Fitting a helical minibinder to an Rv0910 family toxin

The chemical problem at this site is how to cover a greasy surface that has polar groups threaded through it. Methionines sit on strands, a loop carrying leucine and valine runs into an alanine-rich stretch of helix, and among them lie backbone groups and charged side chains that need either water or a partner. The target is a type II toxin-antitoxin system Rv0910 family toxin from Actinomycetes, and the binder has 63 residues. Every structure and outcome here is a computer's prediction, with no laboratory measurement behind it.

Target sequence: MGHTSATKELPVSPDKAWEVLSDTSTWENWLTIHGGWLSEPPAQLAPGTKLVQKVVMLGMANKIEWTVESIEEGKQATISGVGMAGVTCQFVFALEAAGSGSLVSIDADFSGSLVVGALGKAVEKDANKNLVTSLDKLATFAAA

Starting binder: SERLRELKEEYEFLKRLIRRLERMEKEEGGSEDDREELREIREQARERARAARRMIERMEAAQ

Computed backbone of the complex, before any changes:
């Protein structure tokens, strides 16, 4: 089992940050693991929504099938994914007000036999690098 | 079977990972600590790929 997280203050209001985070059409502009949609995502996310995404980890593209588990509008969204070879994951996107801006965090958990030992540490390290870089890009994208 | 399919997916992923790690180890700009870390990951991946292949062979031979 592996876990990583990243947090960043954004120079935009919580409402603006949420608008970007919840709009899957923006993900190609800031989410570094996003390699493309393999099914067309709906305009709005809701609990039970399914998404099929090409995800790039360790420089390699793999398919993940996501299910939206919960959405607390303007505050939090949880999605669970099933990848190849029995790998599962969960991402929690959380948002808070921070002065006139906002604080965004992403927590990622991974499970499966491929996510153990030295390989598991490599996945965690690569995932962390992607989350940190993604939040940096999100800050720029949302402010534009 | 589903278990056999999952083992084959694991094996193919590990082969791709090994090739990528080999390329990364040959690239300049990394420290010796970084290169040692890549070696450890590659050796784990090779060990697991061999184990997966052996299990696939056993399951296919049992038919």
């Amino acid at each position: 089992m592996g876990h990583t997280s990243a947090t960043k203050e954004l120079p935009v209001s919580p409402d603006k940050a949420w608008e970007v985070l919840s709009d899957t059409s923006t993900w190609e502009n800031w989410l570094t693991i996003h390699g493309g949609w393999l099914s067309e995502p709906p305009a709005q996310l809701a609990p039970g929504t399914k998404l099929v995404q090409k995800v790039v980890m360790l420089g390699m593209a793999n398919k993940i099938e996501w299910t939206v588990e919960s959405i607390e509008e303007g505050k939090q969204a949880t999605i669970s994914g099933v990848g190849m070879a029995g790998v599962t994951c969960q991402f929690v996107f959380a948002l808070e007000a921070a002065g006139s801006g906002s604080l965004v965090s992403i927590d990622a958990d991974f499970s499966g036999s491929l996510v153990v030992g030295a390989l598991g540490k490599a996945v965690e390290k690569d995932a962390n690098k992607n989350l940190v870089t993604s939040l940096d890009k999100l800050a720029t994208f949302a402010a534009a | 079977s589903e278990r056999l399919r999952e083992l084959k997916e694991e094996y193919e992923f590990l082969k791709r990972l090994i090739r990528r790690l080999e390329r990364m180890e040959k690239e300049e700009g990394g420290s010796e600590d970084d290169r040692e870390e890549l070696r450890e990951i590659r050796e784990q991946a090779r060990e697991r790929a061999r184990a997966a292949r052996r299990m696939i062979e056993r399951m296919e031979a049992a038919q």

At the outset, the binder's first helix lays F13 and L17 against the target's M60, while its R16 and R20 hydrogen bond to the nearby backbone. From the second helix, the binder's I41, Q44 and R48 meet the target's loop and helix between S113 and A122. Each design is made from the best so far, which we call the incumbent, and is compared with it.

1. We begin with two swaps, E10S and E36R. The short version: likely worse binding. In the incumbent, the binder's E10 rests against the target's L114, and its E36 has no lasting partner. Serine shortens the first side chain and arginine reverses the charge of the second. The variant cannot be placed on the target reliably, so we have no new contacts to read and cannot divide the blame. The starting design stays.

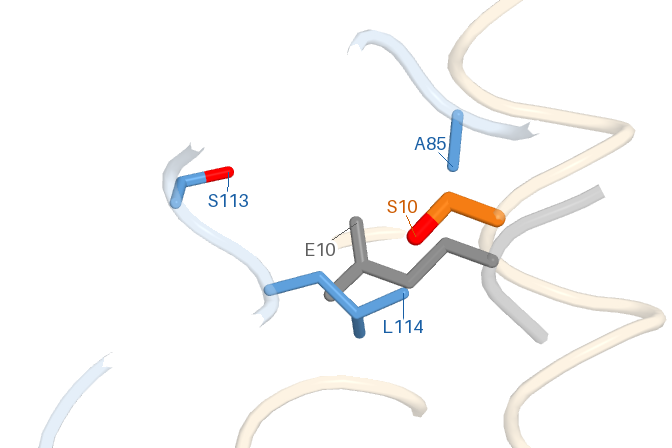
The binder's E10S near the target's A85, S113 and L114, with the old side chain gray, the new one orange and target residues blue. Each close-up shows one of several predicted models, with close polar atoms joined by dashes; the text goes by what most predictions agree on, which may be fewer bonds.

2. Given E10V alone, the variant is expected to fall short of the incumbent in binding the target. Valine might seem a natural neighbor for the target's L114, yet the position of the binder becomes uncertain. Perhaps the length or charge of glutamate matters here, though its one nonpolar contact does not tell us why. We keep E10.

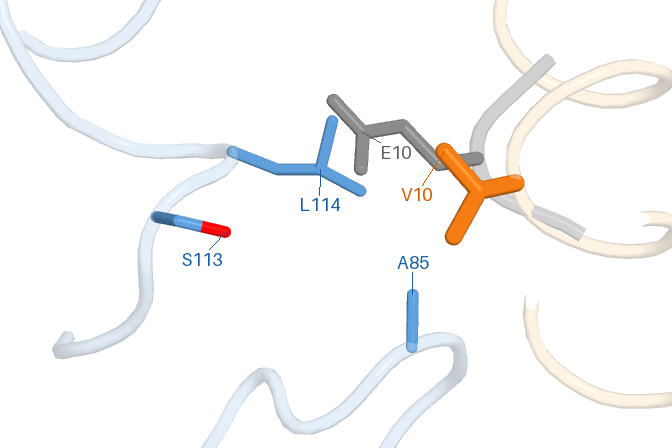
E10V on the binder, beside the target's A85, S113 and L114.

3. Next come R20A and E37D. According to the prediction, this variant binds worse than the incumbent. The binder's R20 hydrogen bonds to the backbone of the target's L58 and leans on G59, while the binder's E37 forms a salt bridge with the target's K125. Both swaps shorten a side chain that reaches the target, and no dependable arrangement emerges. Lost reach at either position could be responsible, and neither swap is kept.

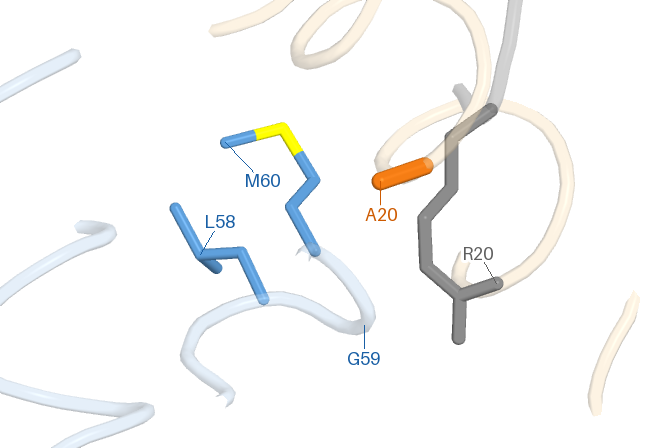
R20A on the binder, with the target's L58, G59 and M60.

4. Now take R20K with L38F. It would seem that the pair leaves predicted affinity higher. The binder's K20 gives up arginine's hydrogen bond to the target's L58 and lies along G59 and M60, where the hydrocarbon stem of lysine suits a methionine neighbor. At binder position 38, neither leucine nor phenylalanine holds a steady contact at this stage. The visible change is at 20, but the swaps arrive together and we cannot credit either alone. Both go into the new incumbent.

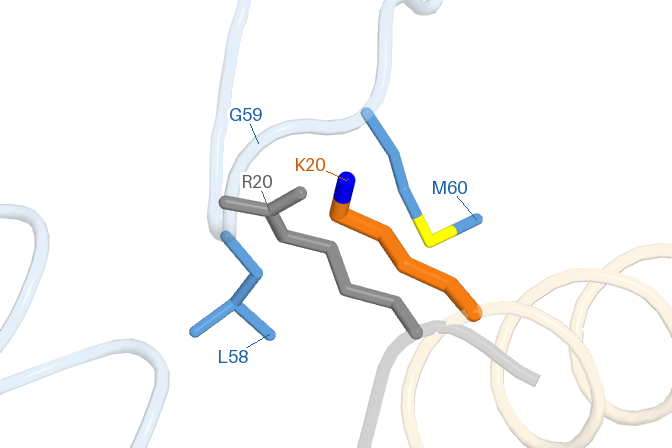
R20K on the binder, alongside the target's L58, G59 and M60.

5. The short version for R48H: likely much better binding. The binder's R48 hydrogen bonds to the backbone of the target's S113 and presses against L114, whereas histidine only grazes those two. Meanwhile the whole binder shifts. Its E9 trades a hydrogen bond to the target's A85 backbone for a salt bridge with K63, and its E10 and F13 leave the target's L114. Some like charges also draw close: binder R5 to target K63, and binder E6 to target E65. These mixed changes do not readily explain so large a gain. One inference is that the long, charged arginine holds the binder in a less favorable position. H48 is carried forward.

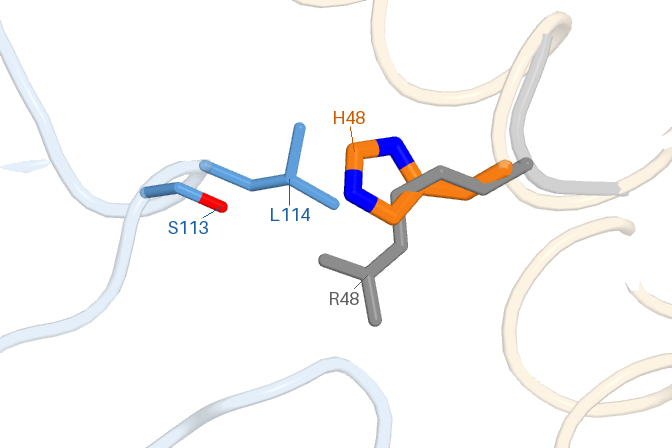
R48H by the target's S113 and L114, with the old binder laid onto the new pose.

6. Given I41T and H48Y, the variant is expected to surpass the incumbent. In the shifted arrangement, the binder's I41 touches the target's L114, V116 and L119, and the smaller threonine retains only L114. Tyrosine at binder position 48 reaches farther than histidine, hydrogen bonding to the target's S113 and resting on L114. Elsewhere, the binder's Q44 gains contact with that same leucine, and its M24 parts from the target's L119. A closer fit around L114 may be the benefit, although neither swap is tested separately. This design becomes the incumbent.

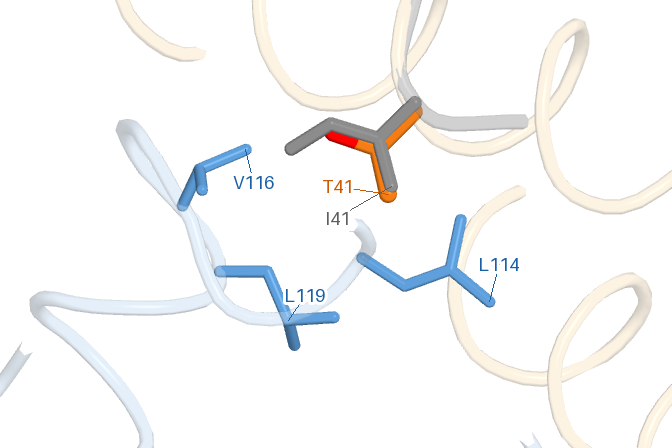
I41T on the binder, with the target's L114, V116 and L119.

7. According to the prediction, the E37Q variant binds much as the incumbent does. By now the binder's E37 sits against the target's G117 and A118 and hydrogen bonds to the A118 backbone. Glutamine keeps that bond and loses the packing. An amide can accept a hydrogen bond just as a carboxylate can, which suggests that the charge is dispensable in this arrangement. With no gain, E37 stays.

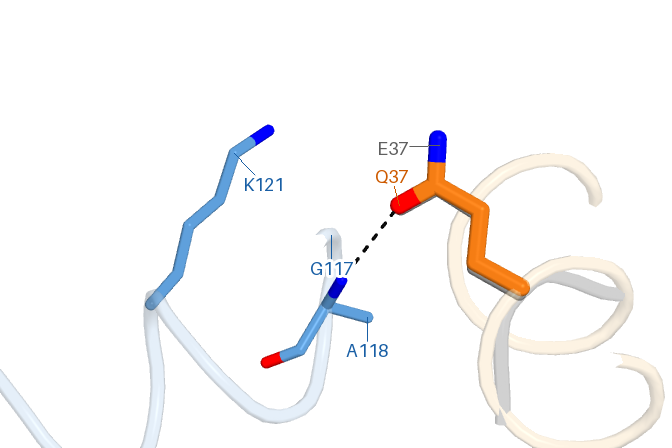
E37Q on the binder, near the target's G117, A118 and K121.

8. It would seem that R16M leaves predicted affinity where it was. The binder's R16 hydrogen bonds to the backbone of the target's A61. Methionine cannot make that bond and settles against the target's M60, while the binder's F13 loses its own contact with M60. The new nonpolar contact may simply offset what is given up. The incumbent stands.

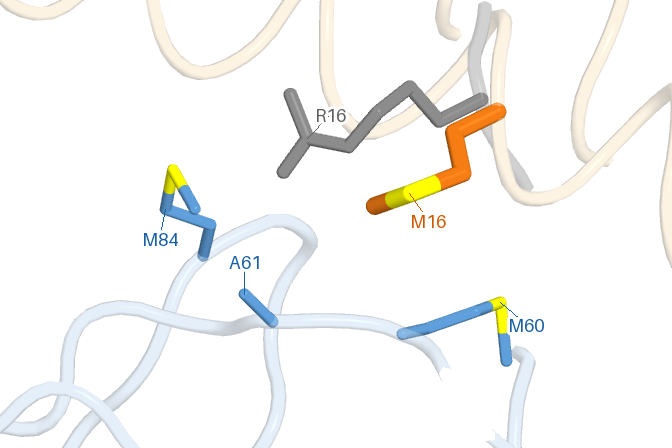
R16M on the binder, with the target's M60, A61 and M84.

9. The short version for E6N: likely no change. The binder's E6 lies near the target's E65, one negative charge beside another. Asparagine removes that pairing and hydrogen bonds to the target's K63. This sounds like an improvement, but at the edge of an interface water may both screen the repulsion and compete for the bond. The swap is not adopted.

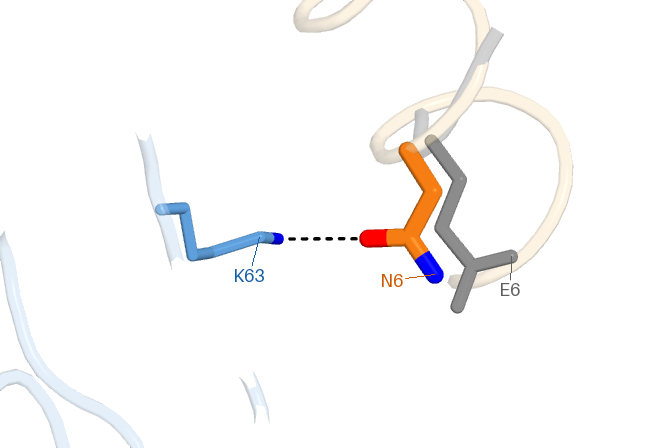
E6N on the binder, next to the target's K63.

10. Given E10W and F38E, the variant is expected to fall far short of the incumbent. The binder's E10 now lies against the target's A85, and its F38 has come to rest on the target's A118 and L119. Tryptophan brings great bulk to the first spot, and glutamate brings a charge to the nonpolar second. Either could be damaging, and the prediction offers no trustworthy complex in which to tell them apart. Both are dropped.

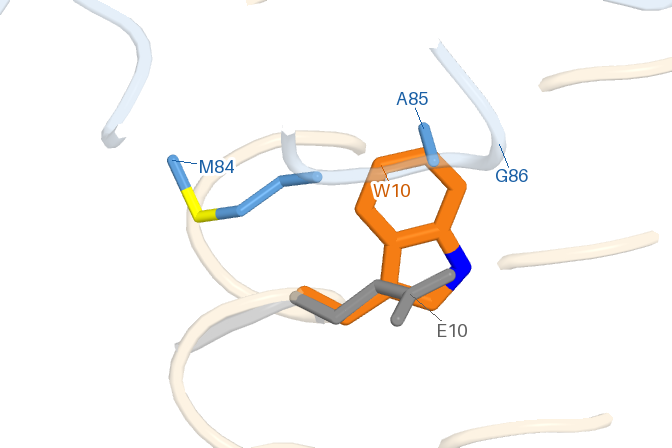
E10W near the target's M84, A85 and G86, with the variant laid onto the earlier design's pose.

11. Here R16M is paired with Y48M. According to the prediction, this variant binds about as well as the incumbent. The binder's M16 again exchanges a backbone bond for contact with the target's M60, at the expense of the binder's F13. Methionine at binder position 48 loses the hydrogen bond to the target's S113, but keeps L114 and adds A85. Since R16M alone is neutral, we can infer that nonpolar contact at 48 can stand in for tyrosine's bond. The incumbent is unchanged.

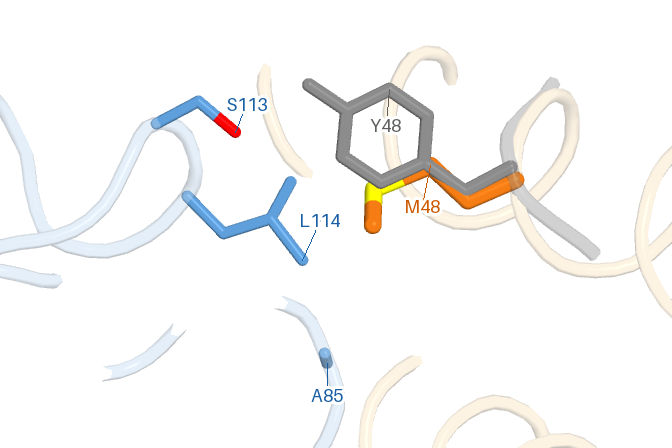
Y48M on the binder, with the target's A85, S113 and L114.

12. It would seem that E37Q with E40Q leaves predicted affinity about the same. The binder's Q37 again holds the hydrogen bond to the target's A118 backbone, and binder position 40 has no regular partner as either acid or amide. Removing this second charge appears to matter as little as removing the first. Neither swap goes forward.

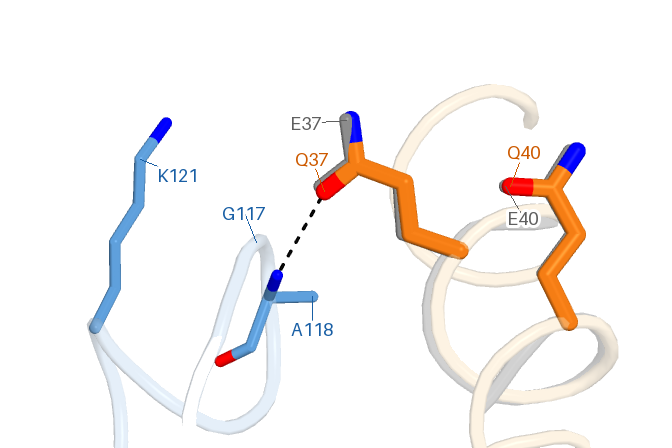
E37Q and E40Q on the binder, with the target's G117, A118 and K121.

13. The short version for E57K: likely no difference in binding. Binder position 57 lies on the second helix, away from the target, and neither side chain makes a persistent contact. That distance is probably why a full charge reversal goes unnoticed. We stay with the incumbent.

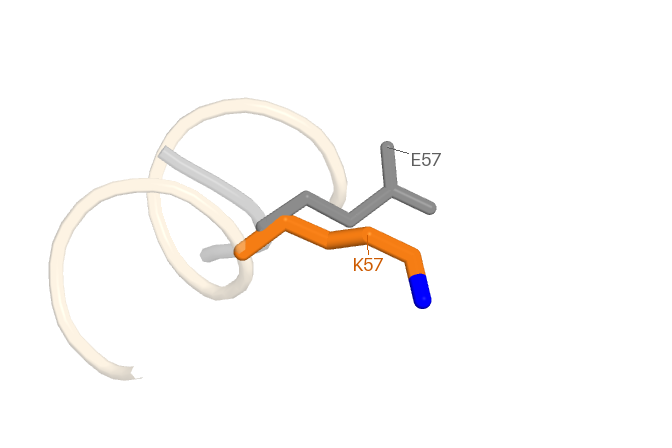
E57K on the binder, with no target residue close enough to be drawn.

14. Given Q44L, the variant is expected to equal the incumbent. The binder's Q44 lies against the target's L114, and leucine keeps that contact while also touching S113. The two side chains are similar in size, so glutamine may already supply the cover that this spot can use. Q44 remains.

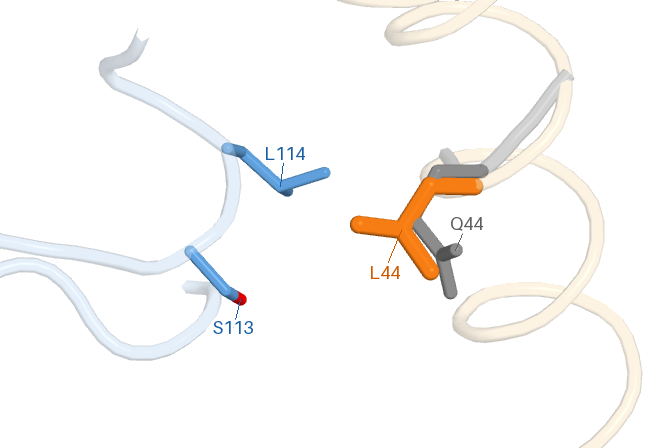
Q44L on the binder, beside the target's S113 and L114.

15. According to the prediction, the E10L variant binds far worse than the incumbent. Leucine replaces the binder glutamate that touches the target's A85, and the binder no longer has a credible placement. As with valine, a single nonpolar substitution is enough to do harm. Glutamate may offer a slender stem for packing and a tip suited to water, but the contacts leave the cause open. E10 is retained.

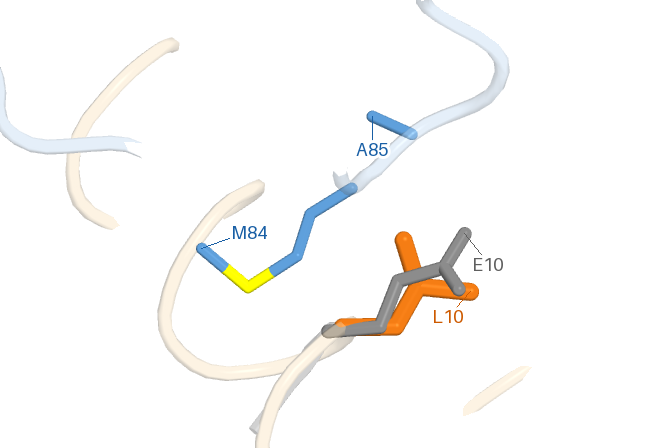
E10L near the target's M84 and A85, with the variant laid onto the earlier design's pose.

16. Take R16M together with E27D. It would seem that these leave predicted affinity where it was. Once more the binder's M16 forgoes the bond to the target's A61 and takes over contact with M60 from the binder's F13. Binder position 27, in the loop between the helices, stays clear of the target as either acid. The result matches R16M alone, and neither swap is kept.

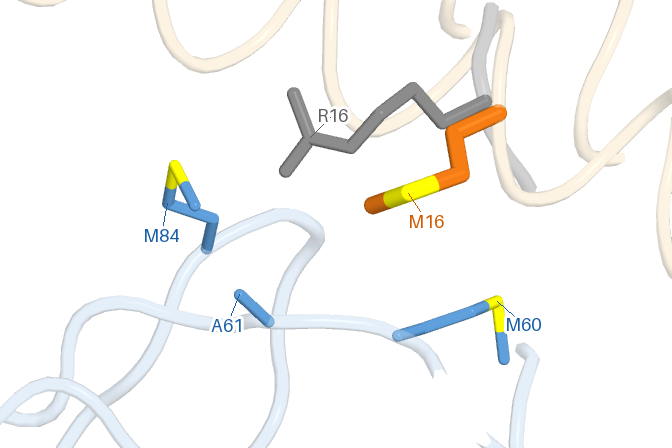
R16M on the binder, near the target's M60, A61 and M84.

The best design overall is therefore the one from step 6, which differs from the start by R20K, L38F, I41T and R48Y. Its interface is modelled with confidence, and it is predicted to bind far better than the starting design.

Final binder: SERLRELKEEYEFLKRLIRKLERMEKEEGGSEDDREEFRETREQAREYARAARRMIERMEAAQ

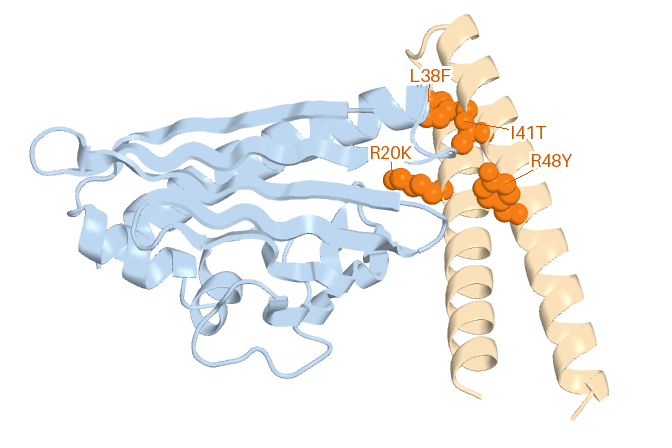
The whole final complex, with the target pale blue, the binder pale orange and the side chains that differ from the start as orange spheres.

So what does this target want? The predictions favor nonpolar cover over its greasy patches. On the first helix, the binder's F13, L14 and L17 cover the target's M60, M84 and A85 between them. On the second, the binder's T41, Q44, A45 and Y48 gather around the target's L114, while the binder's F38 lies on A118 and L119, joined at L119 by the binder's L21.

Around these, the favored design has polar side chains with enough reach. The binder's K20, R16 and E37 hydrogen bond to the target's backbone at L58, A61 and A118, and the binder's E9 and D34 pair with the target's K63 and K121.

On the binder, the predictions favor keeping glutamate at 10 and using a largely uncharged side chain at 48, where tyrosine and methionine appear comparable. They tolerate asparagine at 6, methionine at 16, glutamine at 37 and leucine at 44, without rewarding any of them. They argue against arginine at 48 and against valine or leucine at 10. Shortening 20 and 37 together, or putting a charge at 38, also calls for caution, though that evidence comes only from paired swaps.